# Reading an antibody interface with an SRPBCC family protein

The starting design is an antibody Fv whose VH and VL loops sit around a helix and neighboring loops of its target, an SRPBCC family protein from Bacteroidota. All structures and binding effects described here come from computation, and none has been measured.

Target sequence: MIAFEGPEVILGISKEDLKSEVQDLANIGKLLPEGAVKDFSSKGDKCSFKVKGGVSIHLEKDSENLHENVLIRMRTIVPTPVKFSLEVVATETENGCKCNVRSDADLNPFTRMMVEPALKSLFEEMSEGMKKRFPI

Starting design: VH: EVQLVESGGGLVQPGGSLRLSCAASGYTSYLVGDNWVRQAPGKGLEWVGRIALNSGLTQYSGKFKGRFTISADTSKNTAYLQMNSLRAEDTAVYYCARVDFNYDEEVEVWGQGTLVTVSS VL: DIQMTQSPSSLSASVGDRVTITCRSSQSNDDDDDPTYLEWYQQKPGKAPKLLIYKTSTLQSGVPSRFSGSGSGTDFTLTISSLQPEDFATYYCFQLTYYSSTFGQGTKVEIK

Predicted structure:
Amino acid sequence: MIAFEGPEVILGISKEDLKSEVQDLANIGKLLPEGAVKDFSSKGDKCSFKVKGGVSIHLEKDSENLHENVLIRMRTIVPTPVKFSLEVVATETENGCKCNVRSDADLNPFTRMMVEPALKSLFEEMSEGMKKRFPI
Amino acid sequence: EVQLVESGGGLVQPGGSLRLSCAASGYTSYLVGDNWVRQAPGKGLEWVGRIALNSGLTQYSGKFKGRFTISADTSKNTAYLQMNSLRAEDTAVYYCARVDFNYDEEVEVWGQGTLVTVSS
Amino acid sequence: DIQMTQSPSSLSASVGDRVTITCRSSQSNDDDDDPTYLEWYQQKPGKAPKLLIYKTSTLQSGVPSRFSGSGSGTDFTLTISSLQPEDFATYYCFQLTYYSSTFGQGTKVEIK
């Protein structure tokens, strides 16, 4: 397992309100700046989108045994060889919350070389989207 | 199904240069990567380096110390191995092996190899 | 630079025998940030190598179940539980890390 951490951001929304926002996967799509991904869609506990390079990522919500500060966890369904989780993690602050996106991935080193730049780019875009949507 | 064709092998003098190609047919994809592997006559396998075609990122065995350069042209679904300052010990069959991550399972395909002979 | 040493360099065995090939890495790199992956390849004369095992113990699609892989740290093993005539080949381990890769020197398996 390999851990990837996105940039930490300070948001003007409480941890509890952010948790409520991210439970609806359509709201995850709203966090992504225009052009960051293509063809975002969600239905129930599943969502999908295309990242730069044309790869379609399909995710499903995974709510078992969440740590206190993990607001939501999703896991890849497709592509099957690219196995990672996405988590939104937050802690309460005086005027909002402190948040980042992170991933645990089960990738061989060659797959990591192929996927890591795209994941880091996605995390940057999500961090920017959260800051724009939930300003202090 | 992916098929790989290596090309560009042949006879070259010591100190010379040669560019090998590894072209795939059957589909276009962005989540593919190539390893280059060589085998001198009667010897074992030796890893040369690899490239992720989607990003152009490369890694090399330290043995070649910048004499070899791997590149790709994603519009042609092709990887290249540029070999410079060739020596007699670089005589080998050169293989490319492609891993494709666009299927539900990992797919690894090898070409048949191309012979490079470095001789006076 | 990591070295991979296979043992034995060659062996002879009869059809039906259990065959064990070992591979030892000069360094362990099994931390969470750069896990070590080990693969096993089969090569017959005049042919390209064929992947048998990846992730130390995962059987590649289409490979017979008589092949198995195990190990961790610096010591890894390929086992053929009941050797068949078509298993006459040279076998290589291949260590894969984020920064580099290395083949073992190979083990030639001859059928008596």

Numbering runs sequentially along each chain and follows no antibody scheme. Binder residues carry the prefix VH or VL, and residues without one belong to the target.

The helix presents Phe110, Met113 and Met114 to a cluster that includes VH Leu31, VH Arg50, VH Ala52, VH Leu57, VH Val99 and VH Phe101. Just before the helix, VL Tyr37 hydrogen-bonds to the backbone of Leu107, and VL Lys55 forms a salt bridge with Asp106. Each mutant is made from the best design so far, the incumbent, and compared with it.

## VH Tyr103 to Phe and VL Asp33 to Tyr

VH Tyr103, in CDR-H3, grazes Pro81, while VL Asp33, in CDR-L1, hydrogen-bonds through its backbone to Arg112. What happens when the first loses its hydroxyl and the second becomes aromatic?

Predicted binding is about the same, and the starting design stays. VH Phe103 rests against Val78 and makes a backbone-to-backbone hydrogen bond with Thr80, but VL Tyr33 only brushes Arg112. A gain and a loss may cancel, or neither may matter much.

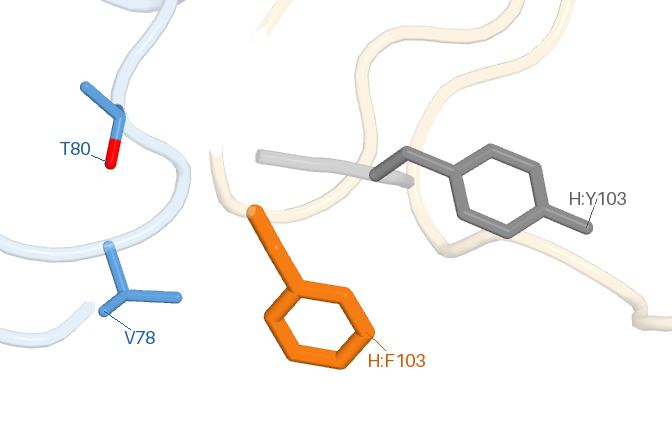
VH Tyr103 to Phe beside Val78 and Thr80, with the old side chain in gray, the new one in orange and target residues in blue. Each close-up shows one of several predicted models, with close polar atoms joined by dashes; the description keeps to bonds found in a majority of the models.

## VL Thr97 to Ser

VL Thr97, in CDR-L3, makes glancing contact with Pro109. Does removing its methyl group change anything?

The predicted effect is neutral, so the mutation is not kept. Serine meets Pro109 just as lightly, which suggests that the methyl contributes little to the interface.

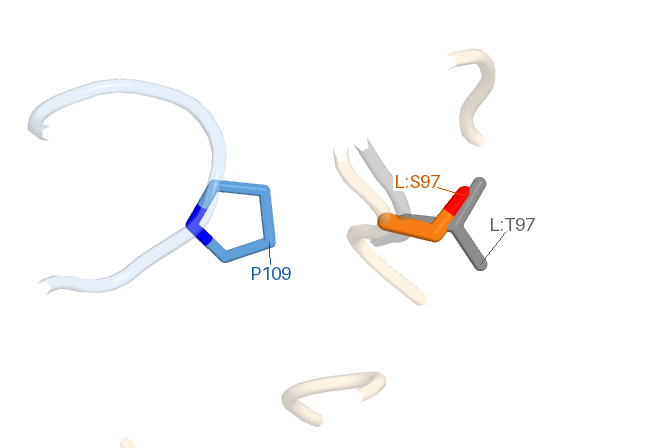
VL Thr97 to Ser, shown with Pro109.

## VH Arg50 to Trp

VH Arg50, in CDR-H2, lies against Phe110 and Met113. How does tryptophan fare beside these hydrophobic residues?

This mutant is predicted to bind more weakly and is set aside. Tryptophan keeps both partners and reaches Met114, while hydrogen bonds appear between the VH Tyr103 backbone and Thr80 and between VL Tyr98 and Glu116. These contacts do not explain the decline: a design can touch more of its target and still rank lower.

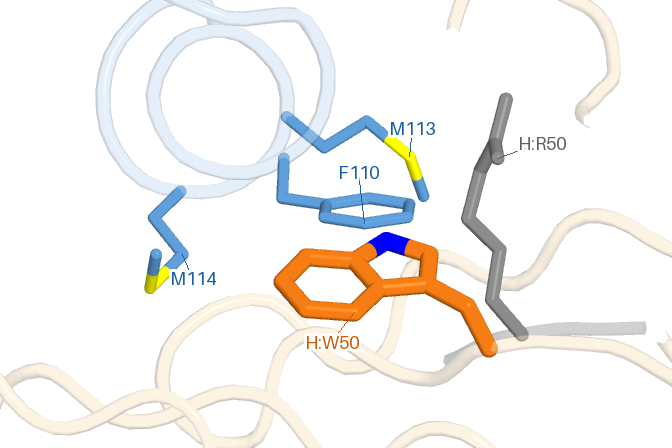
VH Arg50 to Trp, shown with Phe110, Met113 and Met114.

## VH Ser55 to Asn

VH Ser55, also in CDR-H2, scarcely reaches Met113. What follows from exchanging its hydroxyl for a longer amide side chain?

The predicted effect is strongly positive, and the mutant becomes the incumbent. VH Asn55 hydrogen-bonds to the backbone of Met113 and Met114, and neighboring VH Asn54 now also nestles against Met114. The amide probably reaches backbone groups that serine is too short to engage, adding a polar anchor beside the hydrophobic patch.

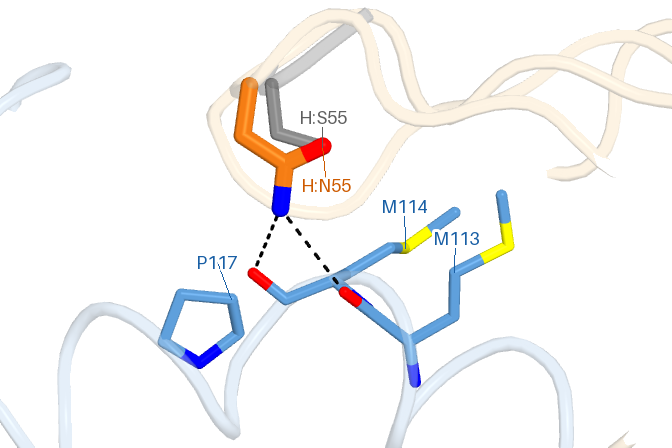
VH Ser55 to Asn, shown with Met113, Met114 and Pro117.

## VH Gly33 to Ser

VH Gly33, in CDR-H1, sits at the edge of contact with Phe110 and Met114. What does adding a small side chain do here?

It is expected to hurt badly, so glycine stays. Serine presses on Phe110, as VL Leu96 now does, and VL Tyr98 meets Met113. The added contacts alone do not account for the drop. Possibly a hydroxyl is costly to bury beside the ring, or the loop needs a backbone shape that glycine adopts more easily.

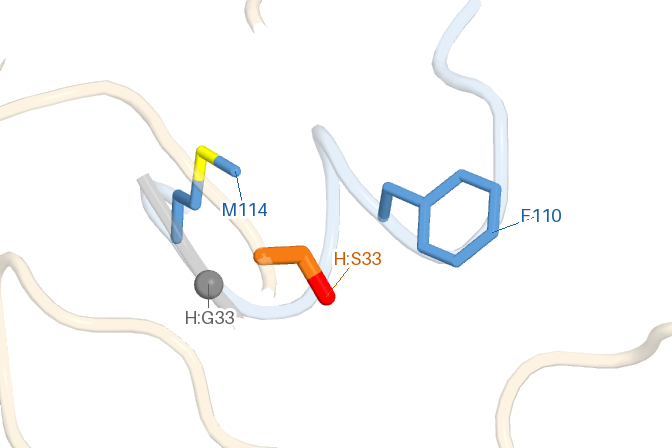
VH Gly33 to Ser, shown with Phe110 and Met114.

## VH Arg50 to Ala and VH Phe101 to Leu

In the incumbent, VH Arg50 contacts Phe110 and Met113, and VH Phe101, in CDR-H3, contacts Pro81, Asn108, Phe110 and Met114. What if both side chains shrink?

Binding is predicted to stay roughly level, and the incumbent stands. VH Ala50 retains only Phe110, while VH Leu101 touches Pro81, Thr111 and Met114. Elsewhere, VH Leu31 picks up Val115 and VH Glu106 picks up Pro81. Neither large side chain appears indispensable, although one mutation could be offsetting the other.

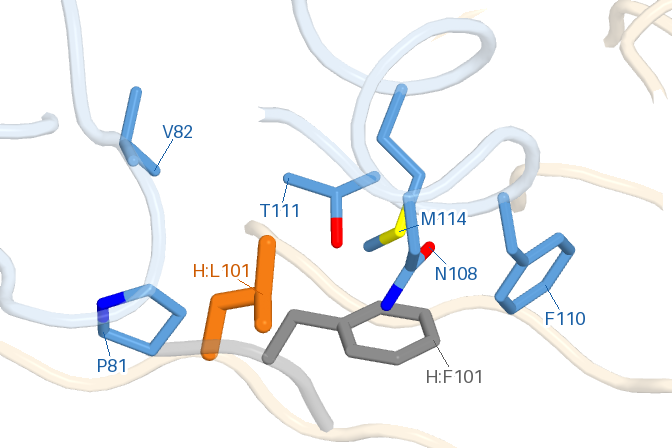
VH Phe101 to Leu, shown with Pro81, Asn108, Phe110, Thr111 and Met114.

## VH Arg50 to Leu and VH Ile51 to Phe

VH Arg50 leans on Phe110 and Met113, and its CDR-H2 neighbor VH Ile51 skims Phe110. How does a leucine and phenylalanine pair compare?

Weaker binding is predicted, and neither mutation is kept. VH Leu50 has the same partners as arginine, but VH Phe51 makes no lasting target contact. VH Ala52 loses Met113 while VL Tyr98 gains it. The new ring may shift CDR-H2, though its effect cannot be separated from that of the leucine.

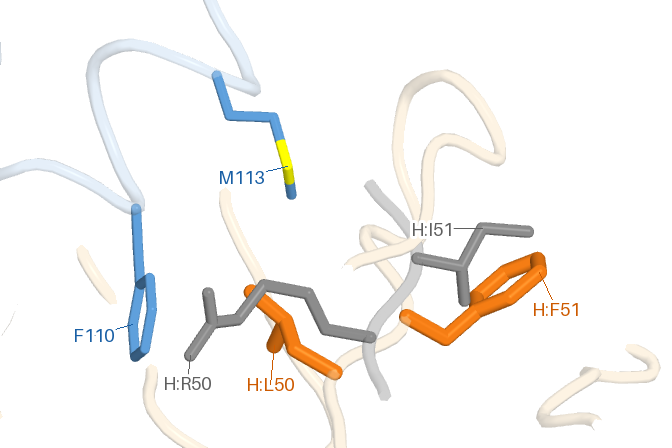
VH Arg50 to Leu and VH Ile51 to Phe, shown with Phe110 and Met113.

## VH Tyr30 to Trp and VH Gly33 to Asp

In CDR-H1, VH Tyr30 spreads across Val51, Lys52, Gly53 and Val55, while VH Gly33 lightly meets Phe110 and Met114. What comes of a larger ring at the first site and an acid at the second?

The mutant is predicted to bind much more weakly and is dropped. VH Trp30 holds only Val55, and VH Asp33 lies against Met114. VH Ala52 loses Met113, although VH Phe101, VL Leu96 and VL Tyr98 add contacts along the helix. A charge beside methionine is probably unfavorable, and the result fits the earlier preference for glycine, but the tryptophan may share the blame.

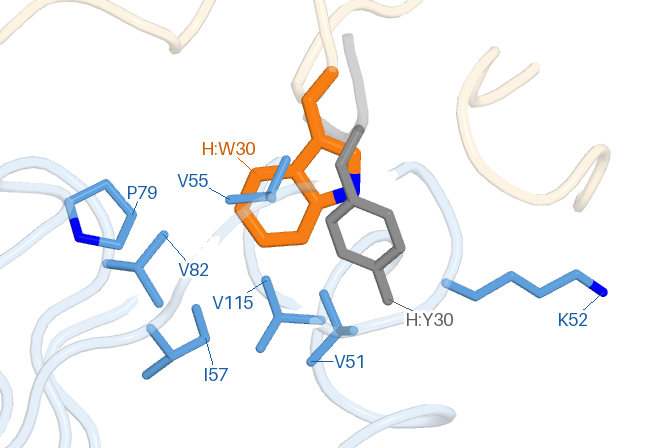
VH Tyr30 to Trp, with nearby target residues including Val51, Lys52 and Val55.

## VH Asp104 to Glu and VL Asn29 to Ile

VH Asp104, in CDR-H3, just reaches Thr80, and VL Asn29, in CDR-L1, has no consistent target partner. What is the effect of lengthening the acid and replacing the amide with a hydrophobic group?

Together they are expected to help, and both join the incumbent. VH Glu104 only grazes Thr80 and Pro81, and VL Ile29 still lacks a partner. However, VH Phe101 gains Val82 and Thr111, and VH Tyr103 gains Val78, while packing is lost between VH Ala52 and Met113 and between VH Asn54 and Met114. The benefit may come indirectly from a resettled CDR-H3, and neither mutation can be credited alone.

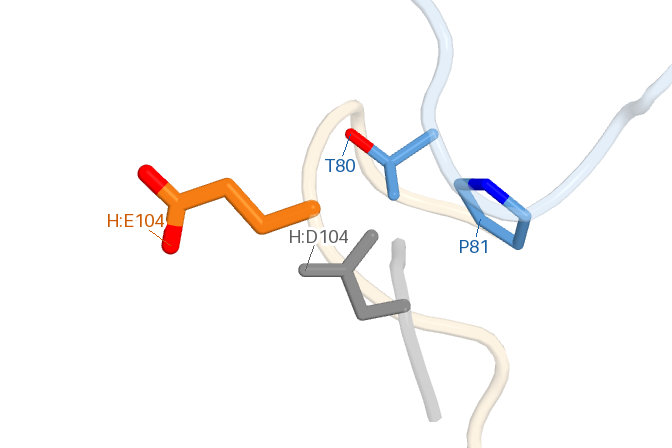
VH Asp104 to Glu, shown with Thr80 and Pro81.

## VH Arg50 to Leu and VL Tyr37 to Phe

VH Arg50 touches Phe110 and Met113. VL Tyr37, in CDR-L1, lies along Leu107, Asn108 and Pro109 and hydrogen-bonds to the Leu107 backbone. What happens when both lose their polar groups?

The predicted effect is strongly negative, leaving the incumbent in place. Both replacements keep their packing partners, but the bond to Leu107 disappears. VH Val99 loses Phe110 and VH Phe101 loses Val82 and Thr111, against gains by VH Asn54 and VL Leu96 on the helix. The missing hydroxyl is a plausible cause, yet both mutants carrying VH Leu50 fare poorly, so leucine may contribute too.

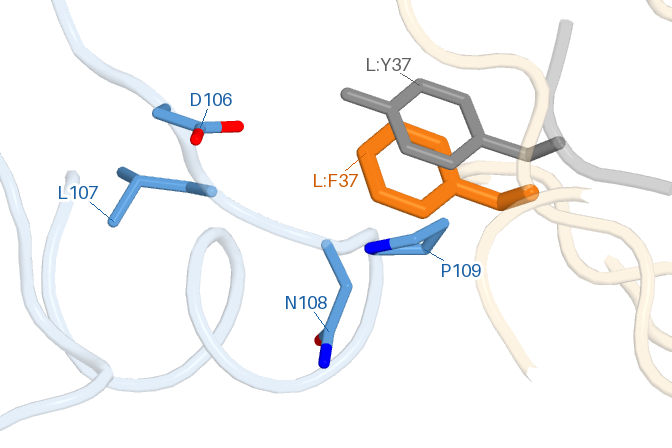
VL Tyr37 to Phe, shown with Asp106, Leu107, Asn108 and Pro109.

## VH Leu57 to Val

VH Leu57, in CDR-H2, rests on Met113. How does a shorter hydrophobic side chain compare?

Valine is expected to hurt, so leucine is retained. The Met113 contact persists, and the partners alone offer no explanation. Being shorter and branched nearer the backbone, valine may fit the methionine less snugly.

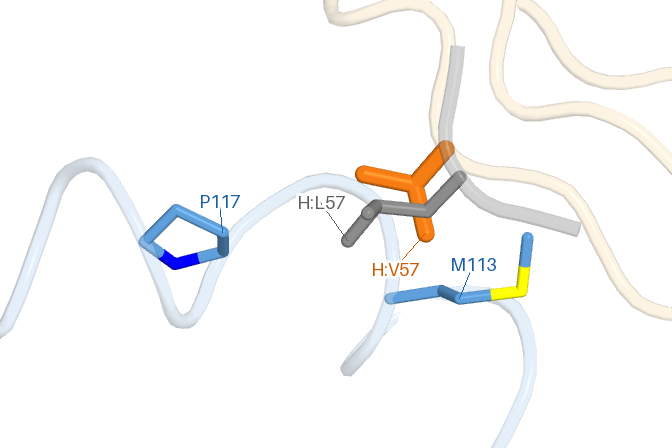
VH Leu57 to Val, shown with Met113 and Pro117.

## VL Tyr98 to Arg

VL Tyr98, in CDR-L3, lies against Arg112. What does an arginine do in its place?

Little change in binding is predicted, and tyrosine stays. VL Arg98 still contacts Arg112, bringing like charges close together. Water may screen the repulsion, or favorable packing between the long side chains may offset it.

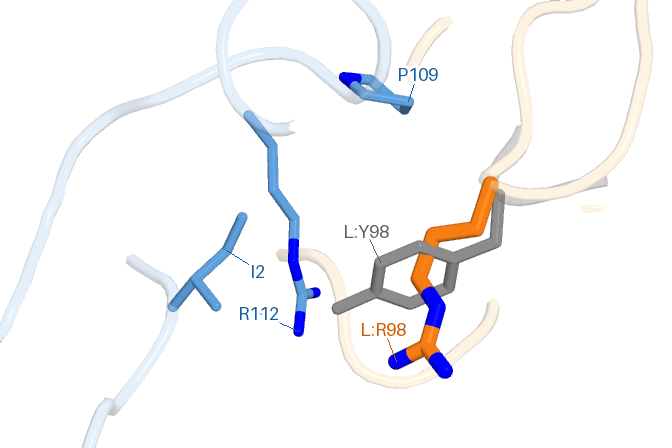
VL Tyr98 to Arg, shown with Ile2, Pro109 and Arg112.

## VH Asn35 to Tyr

VH Asn35, in CDR-H1, has only marginal contact with Phe110. What results from giving that ring an aromatic neighbor?

The predicted effect is negative, and the mutation is discarded. Tyrosine does meet Phe110, but VH Val99 loses that contact, and VH Phe101 loses Pro81 and Val82. VH Leu31, VH Ala52 and VH Asn54 gain packing, apparently without making up the difference. The bulky ring may displace CDR-H3.

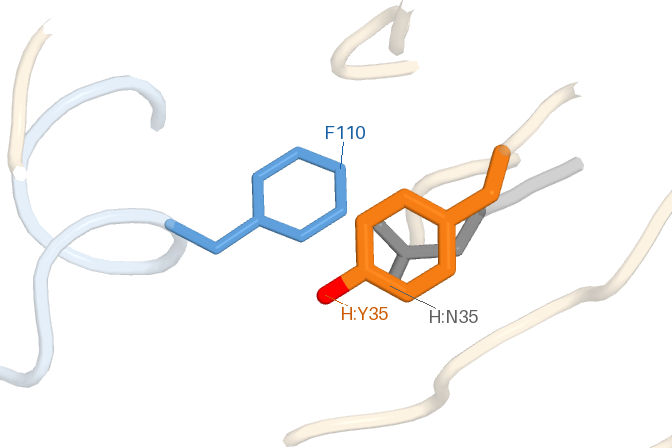
VH Asn35 to Tyr, shown with Phe110.

## VH Phe101 to Val and VL Thr36 to Lys

VH Phe101 now contacts Pro81, Val82, Thr111 and Met114, whereas VL Thr36, in CDR-L1, has no stable hold on the target. How does the design respond to a smaller side chain at one site and a positive charge at the other?

This mutant is predicted to bind more tightly and takes over as incumbent. VH Val101 keeps Pro81 and Met114, and VL Lys36 makes no persistent contact. New hydrogen bonds link VL Tyr37 to Asp106 and VL Tyr98 to Glu116, and VH Asn54 regains its packing with Met114. Meanwhile, VH Tyr103 loses Val78 and VL Leu96 loses Asn108. The Fv may settle in a way that favors these polar contacts, but either mutation could be responsible.

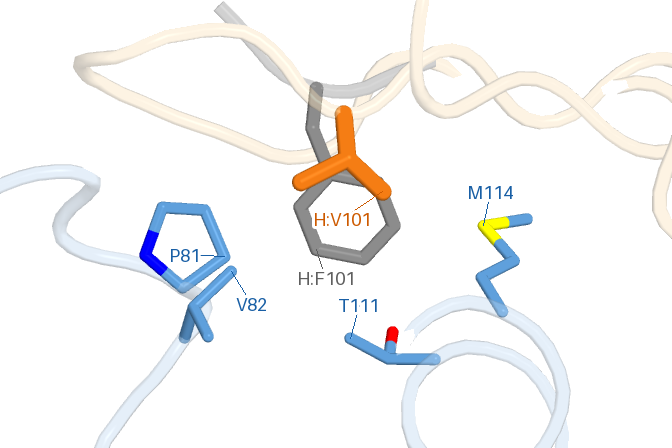
VH Phe101 to Val, shown with Pro81, Val82, Thr111 and Met114.

## VH Ala52 to Tyr and VH Asn55 to Asp

In CDR-H2, VH Ala52 sits against Met114, and VH Asn55 hydrogen-bonds to the backbone of Met113 and Met114. What if the methyl becomes a ring and the amide an acid?

The pair is expected to hurt severely, and the incumbent stands. The mutant cannot be placed reliably on the target, so any explanation is tentative. An aspartate side chain cannot normally donate hydrogen bonds to backbone carbonyls, and tyrosine may be too large for the space beside Met114.

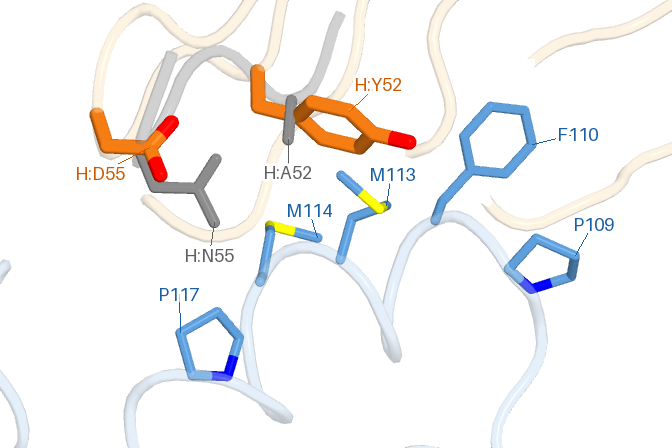
VH Ala52 to Tyr and VH Asn55 to Asp, shown with Pro109, Phe110, Met113, Met114 and Pro117.

## The best design

The overall best carries VH Ser55 to Asn, VH Phe101 to Val, VH Asp104 to Glu, VL Asn29 to Ile and VL Thr36 to Lys. It is predicted to bind much more tightly than the starting design, and its interface is modelled with confidence.

Final sequence: VH: EVQLVESGGGLVQPGGSLRLSCAASGYTSYLVGDNWVRQAPGKGLEWVGRIALNNGLTQYSGKFKGRFTISADTSKNTAYLQMNSLRAEDTAVYYCARVDVNYEEEVEVWGQGTLVTVSS VL: DIQMTQSPSSLSASVGDRVTITCRSSQSIDDDDDPKYLEWYQQKPGKAPKLLIYKTSTLQSGVPSRFSGSGSGTDFTLTISSLQPEDFATYYCFQLTYYSSTFGQGTKVEIK

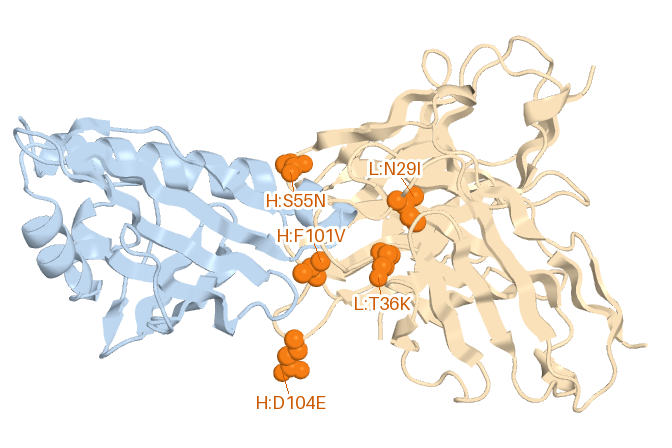
The final complex, with the target in pale blue, the binder in pale orange and side chains that differ from the start as orange spheres.

## What this target wants from a binder

The predictions favor a close fit around Phe110, Met113 and Met114, supplied by modest hydrophobic side chains at VH Leu31, VH Ala52, VH Leu57, VH Val99 and VH Val101, together with VH Arg50.

They also favor hydrogen bonds to the target's backbone around that patch. The amide of VH Asn55 has the clearest support, because its benefit appears in a single mutant. VH Asn54 bonds to Met114, VL Tyr37 to Leu107, and VH Tyr103 to Ser56 and Thr80. VL Lys55 pairs with Asp106, though no mutant tests it.

The predictions disfavor replacing VH Gly33 with serine, putting a bulky aromatic at VH 35 or VH 50, and shortening VH Leu57 to valine. Less certain evidence from paired mutations also argues against leucine at VH 50, removing the VL Tyr37 hydroxyl, enlarging VH Ala52, and placing an acid at VH 33 or VH 55. Around this helix, well-placed polar groups fare better in the predictions than added bulk.